Researcher: The target is a cupin domain-containing protein from Paracoccaceae: MNALSQPDSRIELFWFLNNLLAIPVPASSGEDNISVVEQWAPHGDSPPLHIHHSEDEVFVCLKGRLRIHVAGKDIYLEAGGTAIAPKGKPHSFRVESKEGAHFLAITSGKDFEAMVRRVARKATATTLPDPMEPTEEMKAELTRICAEHQIEIVGPPLH

The starting minibinder is: RRIEKLKDAEKLSEEELAEIFRAFVHDPEYRREIEQNDEAVKKFVAVVRELEKRIGPEKLMKYLK

The two are predicted to dock like this:
């Protein structure tokens, strides 16, 4: 976190899994449900391979280095880099930089944001949450909530 | 061959569904083969959904190990 930009303390912050998040552009802000979720993630962070069935997802790297895996291909992003994970395509990411990464996840729908709001808790600090290993029950709950929001977990995290 | 086994998920046994999911998780060549074919992806998603329906998400998640 020390090498990454700090979030504005006036913005509501969330802890989602091992990430710190803000939602600078809620899906409800516009007519087409465009959502911007801002994320700070630690080195090695990677969600399970998944599919968004209702929305495209665009990644914009602000600091650090991300590996974006989409439909069997890897794309590496550094500051200013972008990649898209179209709806229906399996994808994930991994934070490759040792200092962590700061990036945006932009979706063309409200489902990812809604899932985040259900799983996340309000952050009480402007730092990453304490690292934790999810239990099998936590993983199952995440899978169920994702499915309710048209997000299908289909494979392992990236390594 | 393995892609051809991606038939109507509802007609497959739990063992067949689990075999397909384990192959996707543990065989990078099989995974890439599915990932690059849109129809294969749709059929594979049906396999994951049917397996989850039968065994629940807790048991499904253990296959990711």
């Amino acid at each position: 976190m020390n090498a990454l930009s700090q979030p504005d303390s006036r913005i509501e912050l969330f802890w989602f899994l091992n990430n710190l998040l803000a939602i600078p552009v809620p899906a409800s802000s516009g007519e087409d449900n465009i959502s911007v979720v801002e994320q700070w993630a630690p080195h090695g962070d990677s969600p399970p391979l998944h599919i968004h069935h209702s929305e495209d997802e665009v990644f914009v790297c602000l600091k650090g280095r991300l590996r974006i895996h989409v439909a069997g291909k890897d794309i590496y992003l550094e500051a200013g880099g972008t990649a898209i994970a179209p709806k229906g395509k399996p994808h994930s990411f991994r934070v490759e930089s040792k200092e962590g990464a700061h990036f945006l996840a932009i979706t063309s729908g409200k489902d990812f944001e809604a899932m985040v709001r259900r799983v996340a808790r309000k952050a009480t600090a402007t730092t990453l949450p304490d690292p934790m290993e999810p239990t099998e029950e936590m993983k199952a709950e995440l899978t169920r909530i994702c499915a309710e929001h048209q997000i299908e977990i289909v494979g392992p995290p990236l390594h | 061959r393995r892609i051809e086994k991606l038939k109507d998920a509802e007609k497959l046994s739990e063992e067949e569904l689990a075999e397909i999911f384990r192959a996707f998780v543990h065989d990078p060549e099989y995974r890439r083969e599915i990932e690059q074919n849109d129809e294969a992806v749709k059929k594979f998603v049906a396999v994951v959904r049917e397996l989850e329906k039968r065994i629940g998400p807790e048991k499904l998640m253990k296959y990711l190990k």

Modeller: Every structure here is predicted, and every effect comes from a computed assessment of the interface, with nothing measured.

Researcher: Round one makes binder mutations E52→S and K62→D. E52 sits near the target's like-charged E152, and K62 grazes its E136. What happens?

Modeller: Computed binding goes down, so the starting design remains the template. No reliable pose emerges. Placing aspartate near E136 may outweigh any repulsion relieved at position 52.

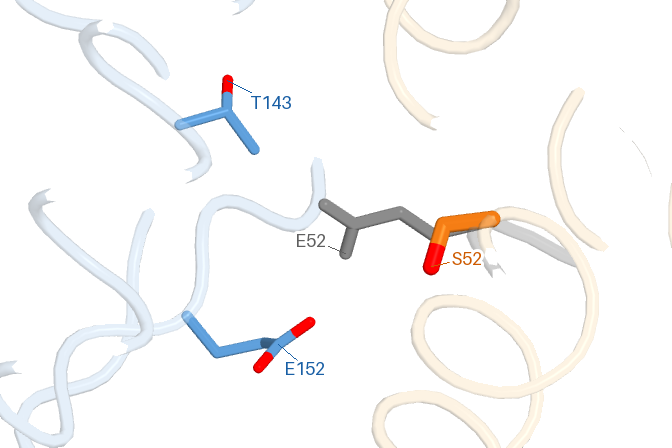
E52→S overlaid on the earlier pose near target T143 and E152, with the old side chain gray, the new one orange and target residues blue. The close-ups each come from a single predicted structure, whose polar contacts are dashed; the description keeps to bonds found in a majority of the models.

Researcher: Next come A18→K, E58→K and L64→W. A18 has no stable contact, E58 rests on target A140, and L64 on target G155.

Modeller: Computed binding goes up, and all three enter the template. W64 spreads across target I153, V154, G155 and P156, while K58 forms a salt bridge with target E137. K18 stays unengaged, and binder V45 leaves target H53. The broad ring and the charge pair may both help, but neither is isolated.

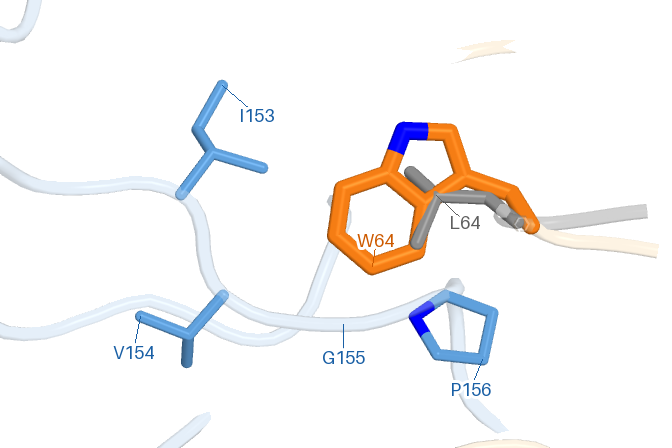
L64→W beside target I153, V154, G155 and P156.

Researcher: What about R32→E, D38→N and V45→A? On the target, R32 brushes G72, D38 forms a salt bridge with K89, and V45 skims I51, E152 and V154.

Modeller: Computed binding holds level, and the template stays. N38 hydrogen-bonds to K89, perhaps compensating for the bridge. E32 and A45 make only marginal contact, and binder F44 settles against target V154.

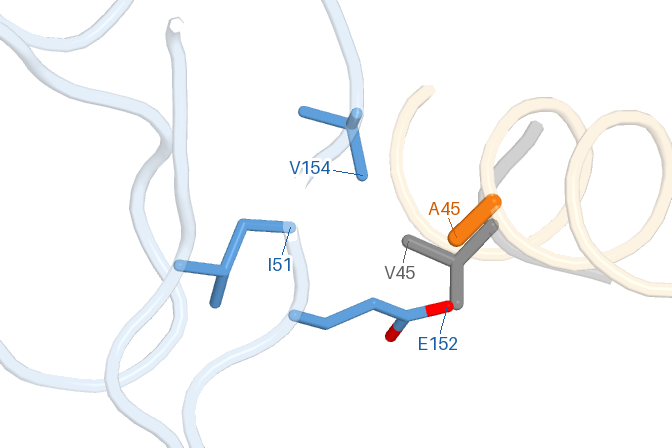
V45→A near target I51, E152 and V154.

Researcher: And Q36→E, where the glutamine lightly touches target A71, G72 and K73?

Modeller: There is no real change in computed binding, so it is dropped. E36 only grazes A71 and forms no salt bridge with K73.

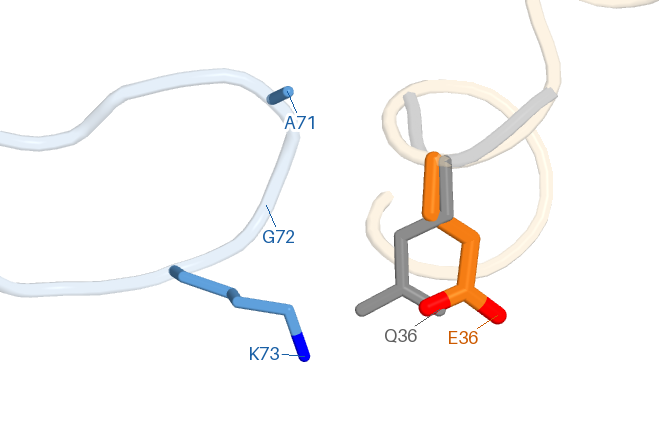
Q36→E near target A71, G72 and K73.

Researcher: Now R32→M, E35→L and P57→A. R32 brushes target G72, and P57 lies against target A140. E35 hydrogen-bonds to the target's H69 and nestles against its A71, G72 and P90.

Modeller: Computed binding goes down sharply, leaving no dependable pose, and none is kept. Leucine cannot make the H69 hydrogen bond, a plausible cause, though this round cannot separate the mutations.

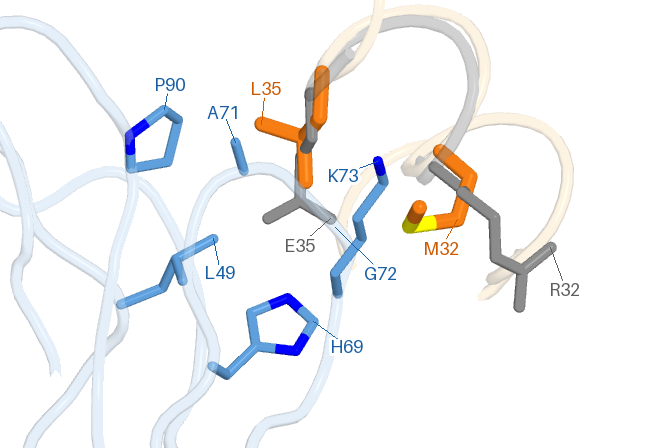
E35→L and R32→M overlaid on the earlier pose near target H69, A71, G72 and P90.

Researcher: Does R1→M matter? That terminal arginine has no lasting target contact.

Modeller: Computed binding is essentially unchanged, and R1 stays. Methionine finds no partner either, which probably explains it, although binder M61 gains contact with target A140.

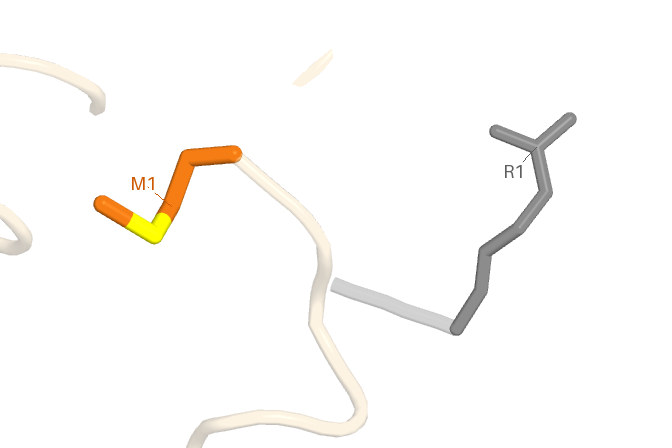
R1→M with the old binder overlaid on the new pose and no target residue close enough to draw.

Researcher: What does E35→L do alone, replacing the glutamate that bonds to target H69?

Modeller: It sends computed binding far down and is discarded. The binder has no convincing placement, so this mutation suffices to unsettle the prediction. The site apparently needs glutamate's polar end as well as its packing.

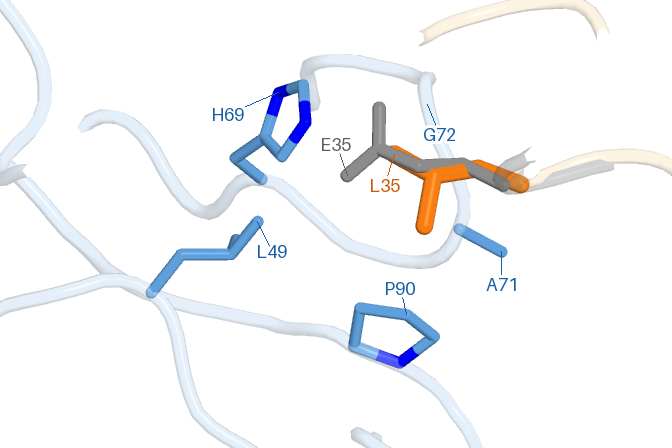
E35→L overlaid on the earlier pose near target L49, H69, A71, G72 and P90.

Researcher: Then M61→I, in the binder's fourth helix, where methionine leans on target K139?

Modeller: Up goes computed binding, and I61 joins the template. It contacts target K139 and A140, while binder W64 now also reaches target K139 and P157. The shorter, branched side chain may seat this helix more snugly.

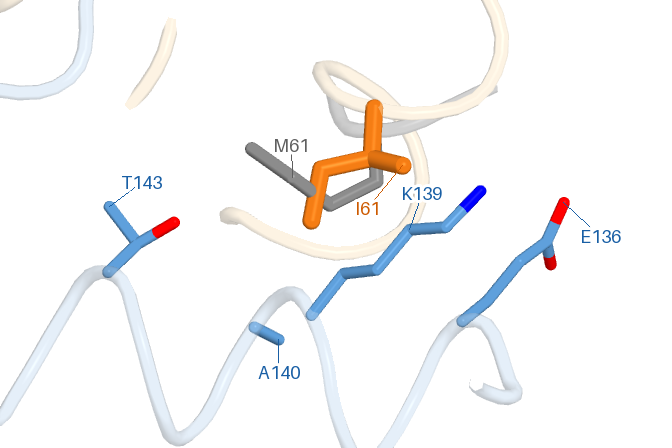
M61→I beside target E136, K139, A140 and T143.

Researcher: Q36→E returns on this template, with Q36 still skimming target A71, G72 and K73.

Modeller: Computed binding stays about where it is, and Q36 remains. The glutamate just brushes A71, suggesting a peripheral position.

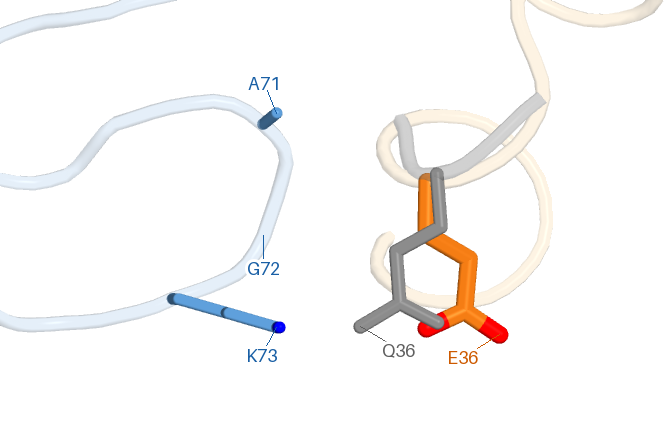
Q36→E beside target A71, G72 and K73.

Researcher: How about F21→Y in the first helix and F44→L in the third? Both phenylalanines make faint contact with target V154.

Modeller: Computed binding goes up substantially, and both are carried forward. Y21 presses against V154 and hydrogen-bonds to its backbone, while L44 has no stable target contact. Tyrosine's added hydroxyl, able to pair with an exposed strand backbone, is the likelier reason, but neither mutation is tested alone.

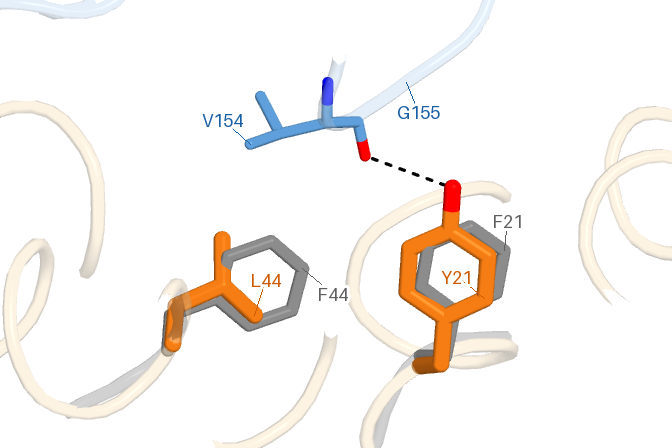
F21→Y and F44→L near target V154 and G155.

Researcher: Next are L60→F and K65→N. L60 makes no consistent target contact, and K65 grazes target E136.

Modeller: Computed binding goes down steeply, so the template stands. Neither new residue engages the target, and binder W64 loses target G155 and P157. The bulkier F60 might displace the tryptophan, or losing lysine's charge near E136 might loosen this end.

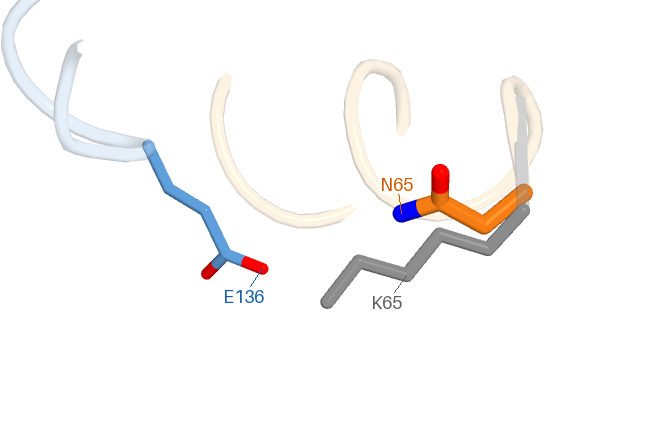
K65→N near target E136.

Researcher: And Q36→K with K62→E? Q36 skims target A71, G72 and K73, while K62 now rests against target E136.

Modeller: Computed binding hardly moves, and neither is adopted. K36 grazes A71, and E62 grazes E136. Binder E35 gains a hydrogen bond to the target's G72 backbone, and binder P57 meets target T143, possibly offsetting the looser E136 contact.

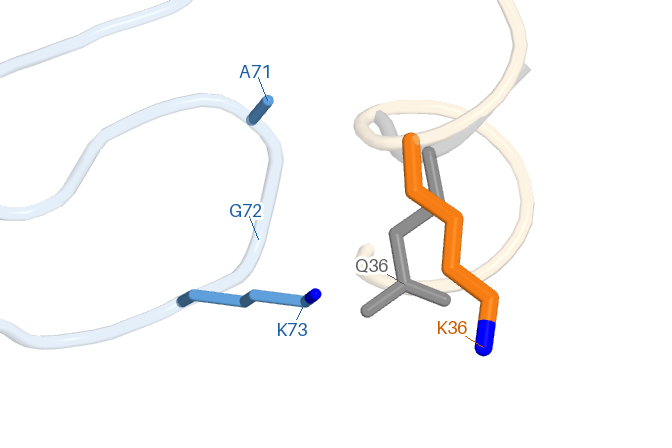
Q36→K near target A71, G72 and K73.

Researcher: What of Q36→E now, starting from those same light contacts?

Modeller: Computed binding is again level, with the template unchanged. Binder E35 gains that G72 backbone bond, but E36 only brushes target A71. Charge at position 36 seems to matter little.

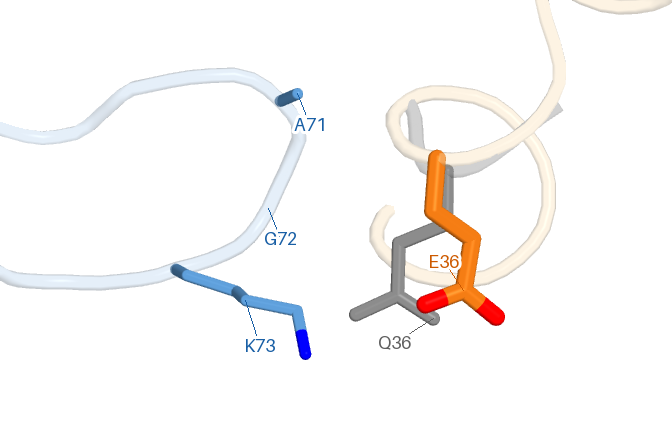
Q36→E alongside target A71, G72 and K73.

Researcher: Consider F24→H, E35→S and R49→L. F24 lies on target L49, E35 bonds to target H69, and R49 forms a salt bridge with target E152.

Modeller: Computed binding goes far down, with no trustworthy pose, and all are rejected. Histidine is more polar than phenylalanine, serine may be too short to reach H69, and leucine cannot form a salt bridge. Any of these could contribute.

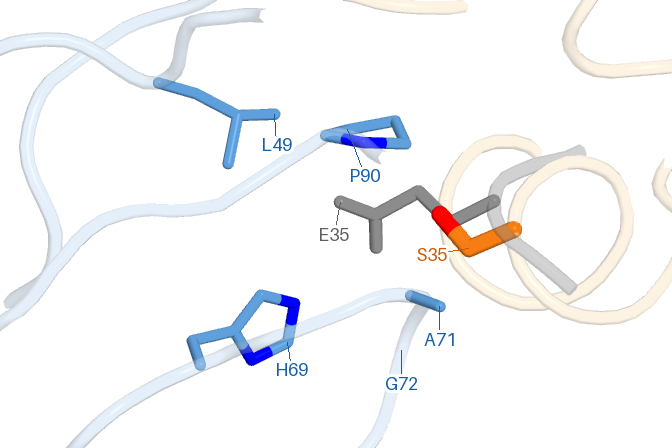
E35→S near target L49, H69, A71, G72 and P90.

Researcher: What follows from K58→Y and W64→M? K58 now only grazes target E136 and A140. W64 contacts target P48, K139, I153, G155, P156 and P157.

Modeller: The pair takes computed binding down heavily and is set aside. Y58 rests on A140, but M64 retains only G155. Binder P57 and K62 also lose their packing against target A140 and E136, respectively. Methionine probably cannot cover the surface that tryptophan's flat ring spans, though Y58 may share the blame.

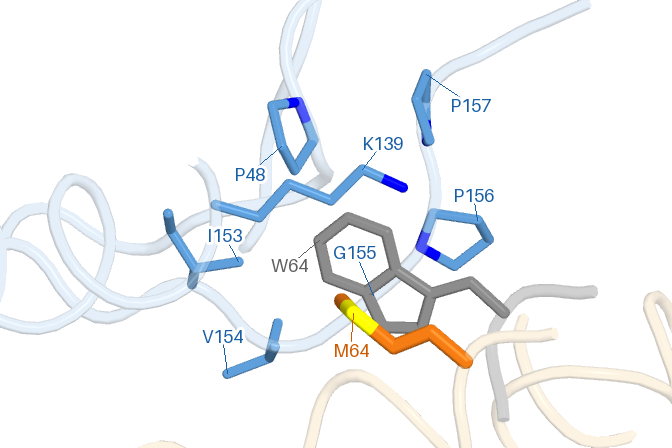
W64→M among target P48, K139, I153, G155, P156 and P157.

Researcher: And K43→N, at a third-helix position with no steady partner on the target?

Modeller: Computed binding is much the same, so K43 stays. Asparagine is equally unengaged, the likely reason, although binder E35 again picks up the target's G72 backbone.

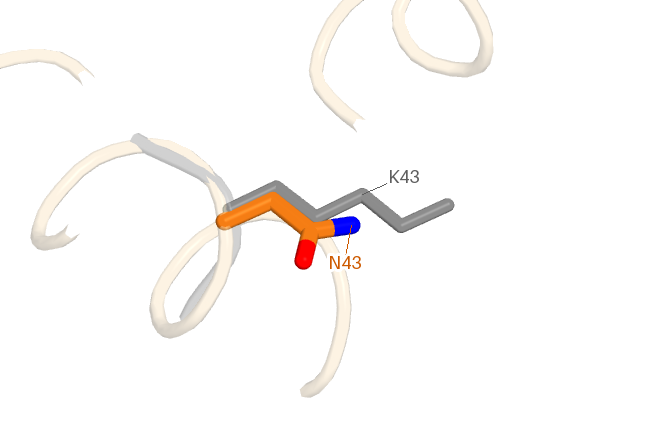
K43→N, with no target residue close enough to draw.

Researcher: Now Y21→K and F24→Y. Y21 holds target V154 through packing and a backbone hydrogen bond, and F24 sits against target L49.

Modeller: Computed binding goes down by a wide margin, and the template is retained. The pose is uncertain. Lysine removes the ring and hydroxyl at V154, while Y24 may bring a polar group against hydrophobic L49. Either could be responsible.

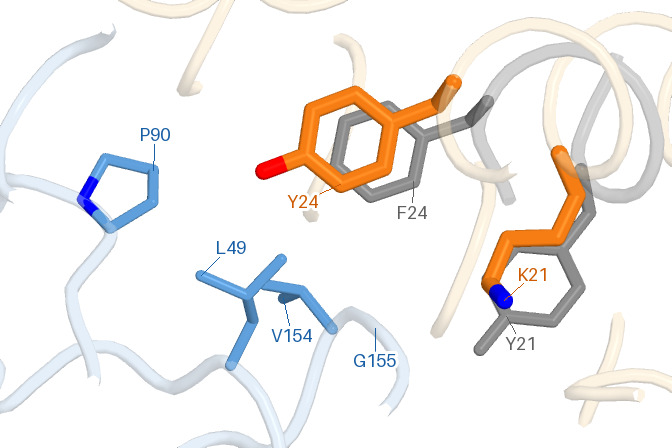
F24→Y and Y21→K near target L49, P90, V154 and G155.

Researcher: What about R22→K and E33→A? Neither original residue consistently touches the target.

Modeller: They leave computed binding roughly unchanged and are not kept. The replacements make no stable contact either, so these positions probably lie outside the interface.

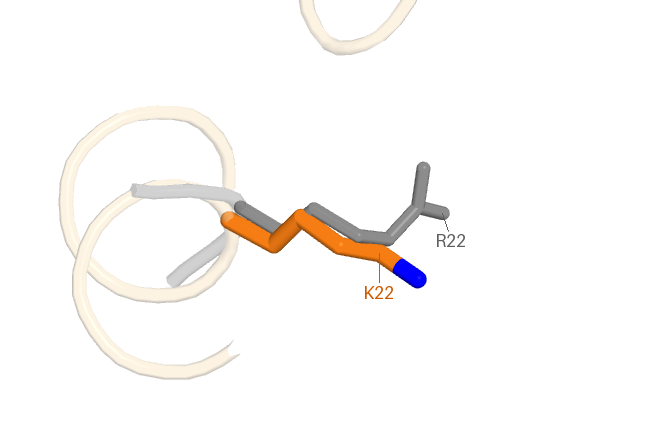
R22→K, with no target residue near enough to show.

Researcher: And E35→Y with I61→D? E35 bonds to the target's H69 amid its A71, G72 and P90, while I61 sits against its K139 and A140.

Modeller: Computed binding goes down greatly, no credible pose remains, and both are dropped. Tyrosine may crowd the H69 site, and aspartate puts charge where nonpolar packing seems useful, but their effects are not separated.

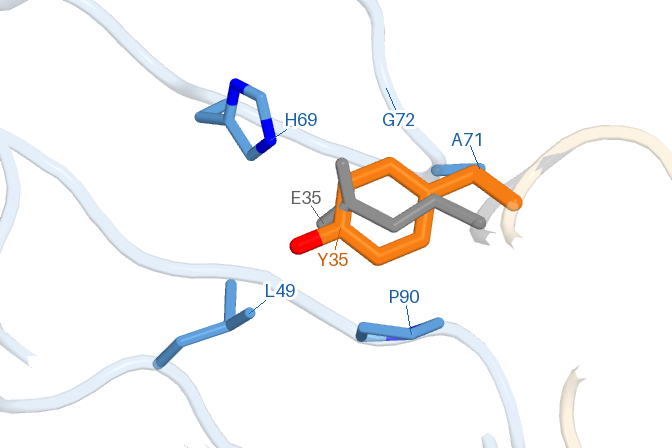
E35→Y overlaid on the earlier pose near target L49, H69, A71, G72 and P90.

Researcher: Which design comes out best overall?

Modeller: The template carrying A18→K, F21→Y, F44→L, E58→K, M61→I and L64→W has a confidently predicted interface and computed binding far above the start: RRIEKLKDAEKLSEEELKEIYRAFVHDPEYRREIEQNDEAVKKLVAVVRELEKRIGPKKLIKYWK

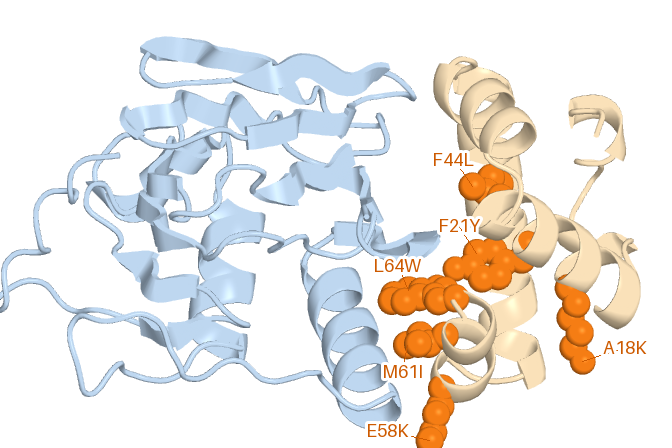
The final complex, with the target pale blue, the binder pale orange and side chains that differ from the start as orange spheres.

Researcher: So what does this target want from a binder?

Modeller: The predictions favor covering the target's I153 to P157 stretch with a broad aromatic like W64, a tyrosine at 21 that bonds to the V154 backbone, and nonpolar V25 against P156. They also favor a compact hydrophobe like I61 against target K139 and A140, and glutamate at 35 facing target H69. Single mutations support those two choices directly.

Binder F24 on target L49 and the salt bridge from binder R49 to target E152 persist, though their individual worth is untested. Binder D38 pairs with target K89, where asparagine also appears tolerable. Binder positions 1, 22, 33, 36 and 43 accept the substitutions tried.

The predictions argue against replacing E35 and, on the evidence of combined mutations, against removing the rings at 21 or 64, adding polarity at 24 or charge at 61, or enlarging L60 while removing K65.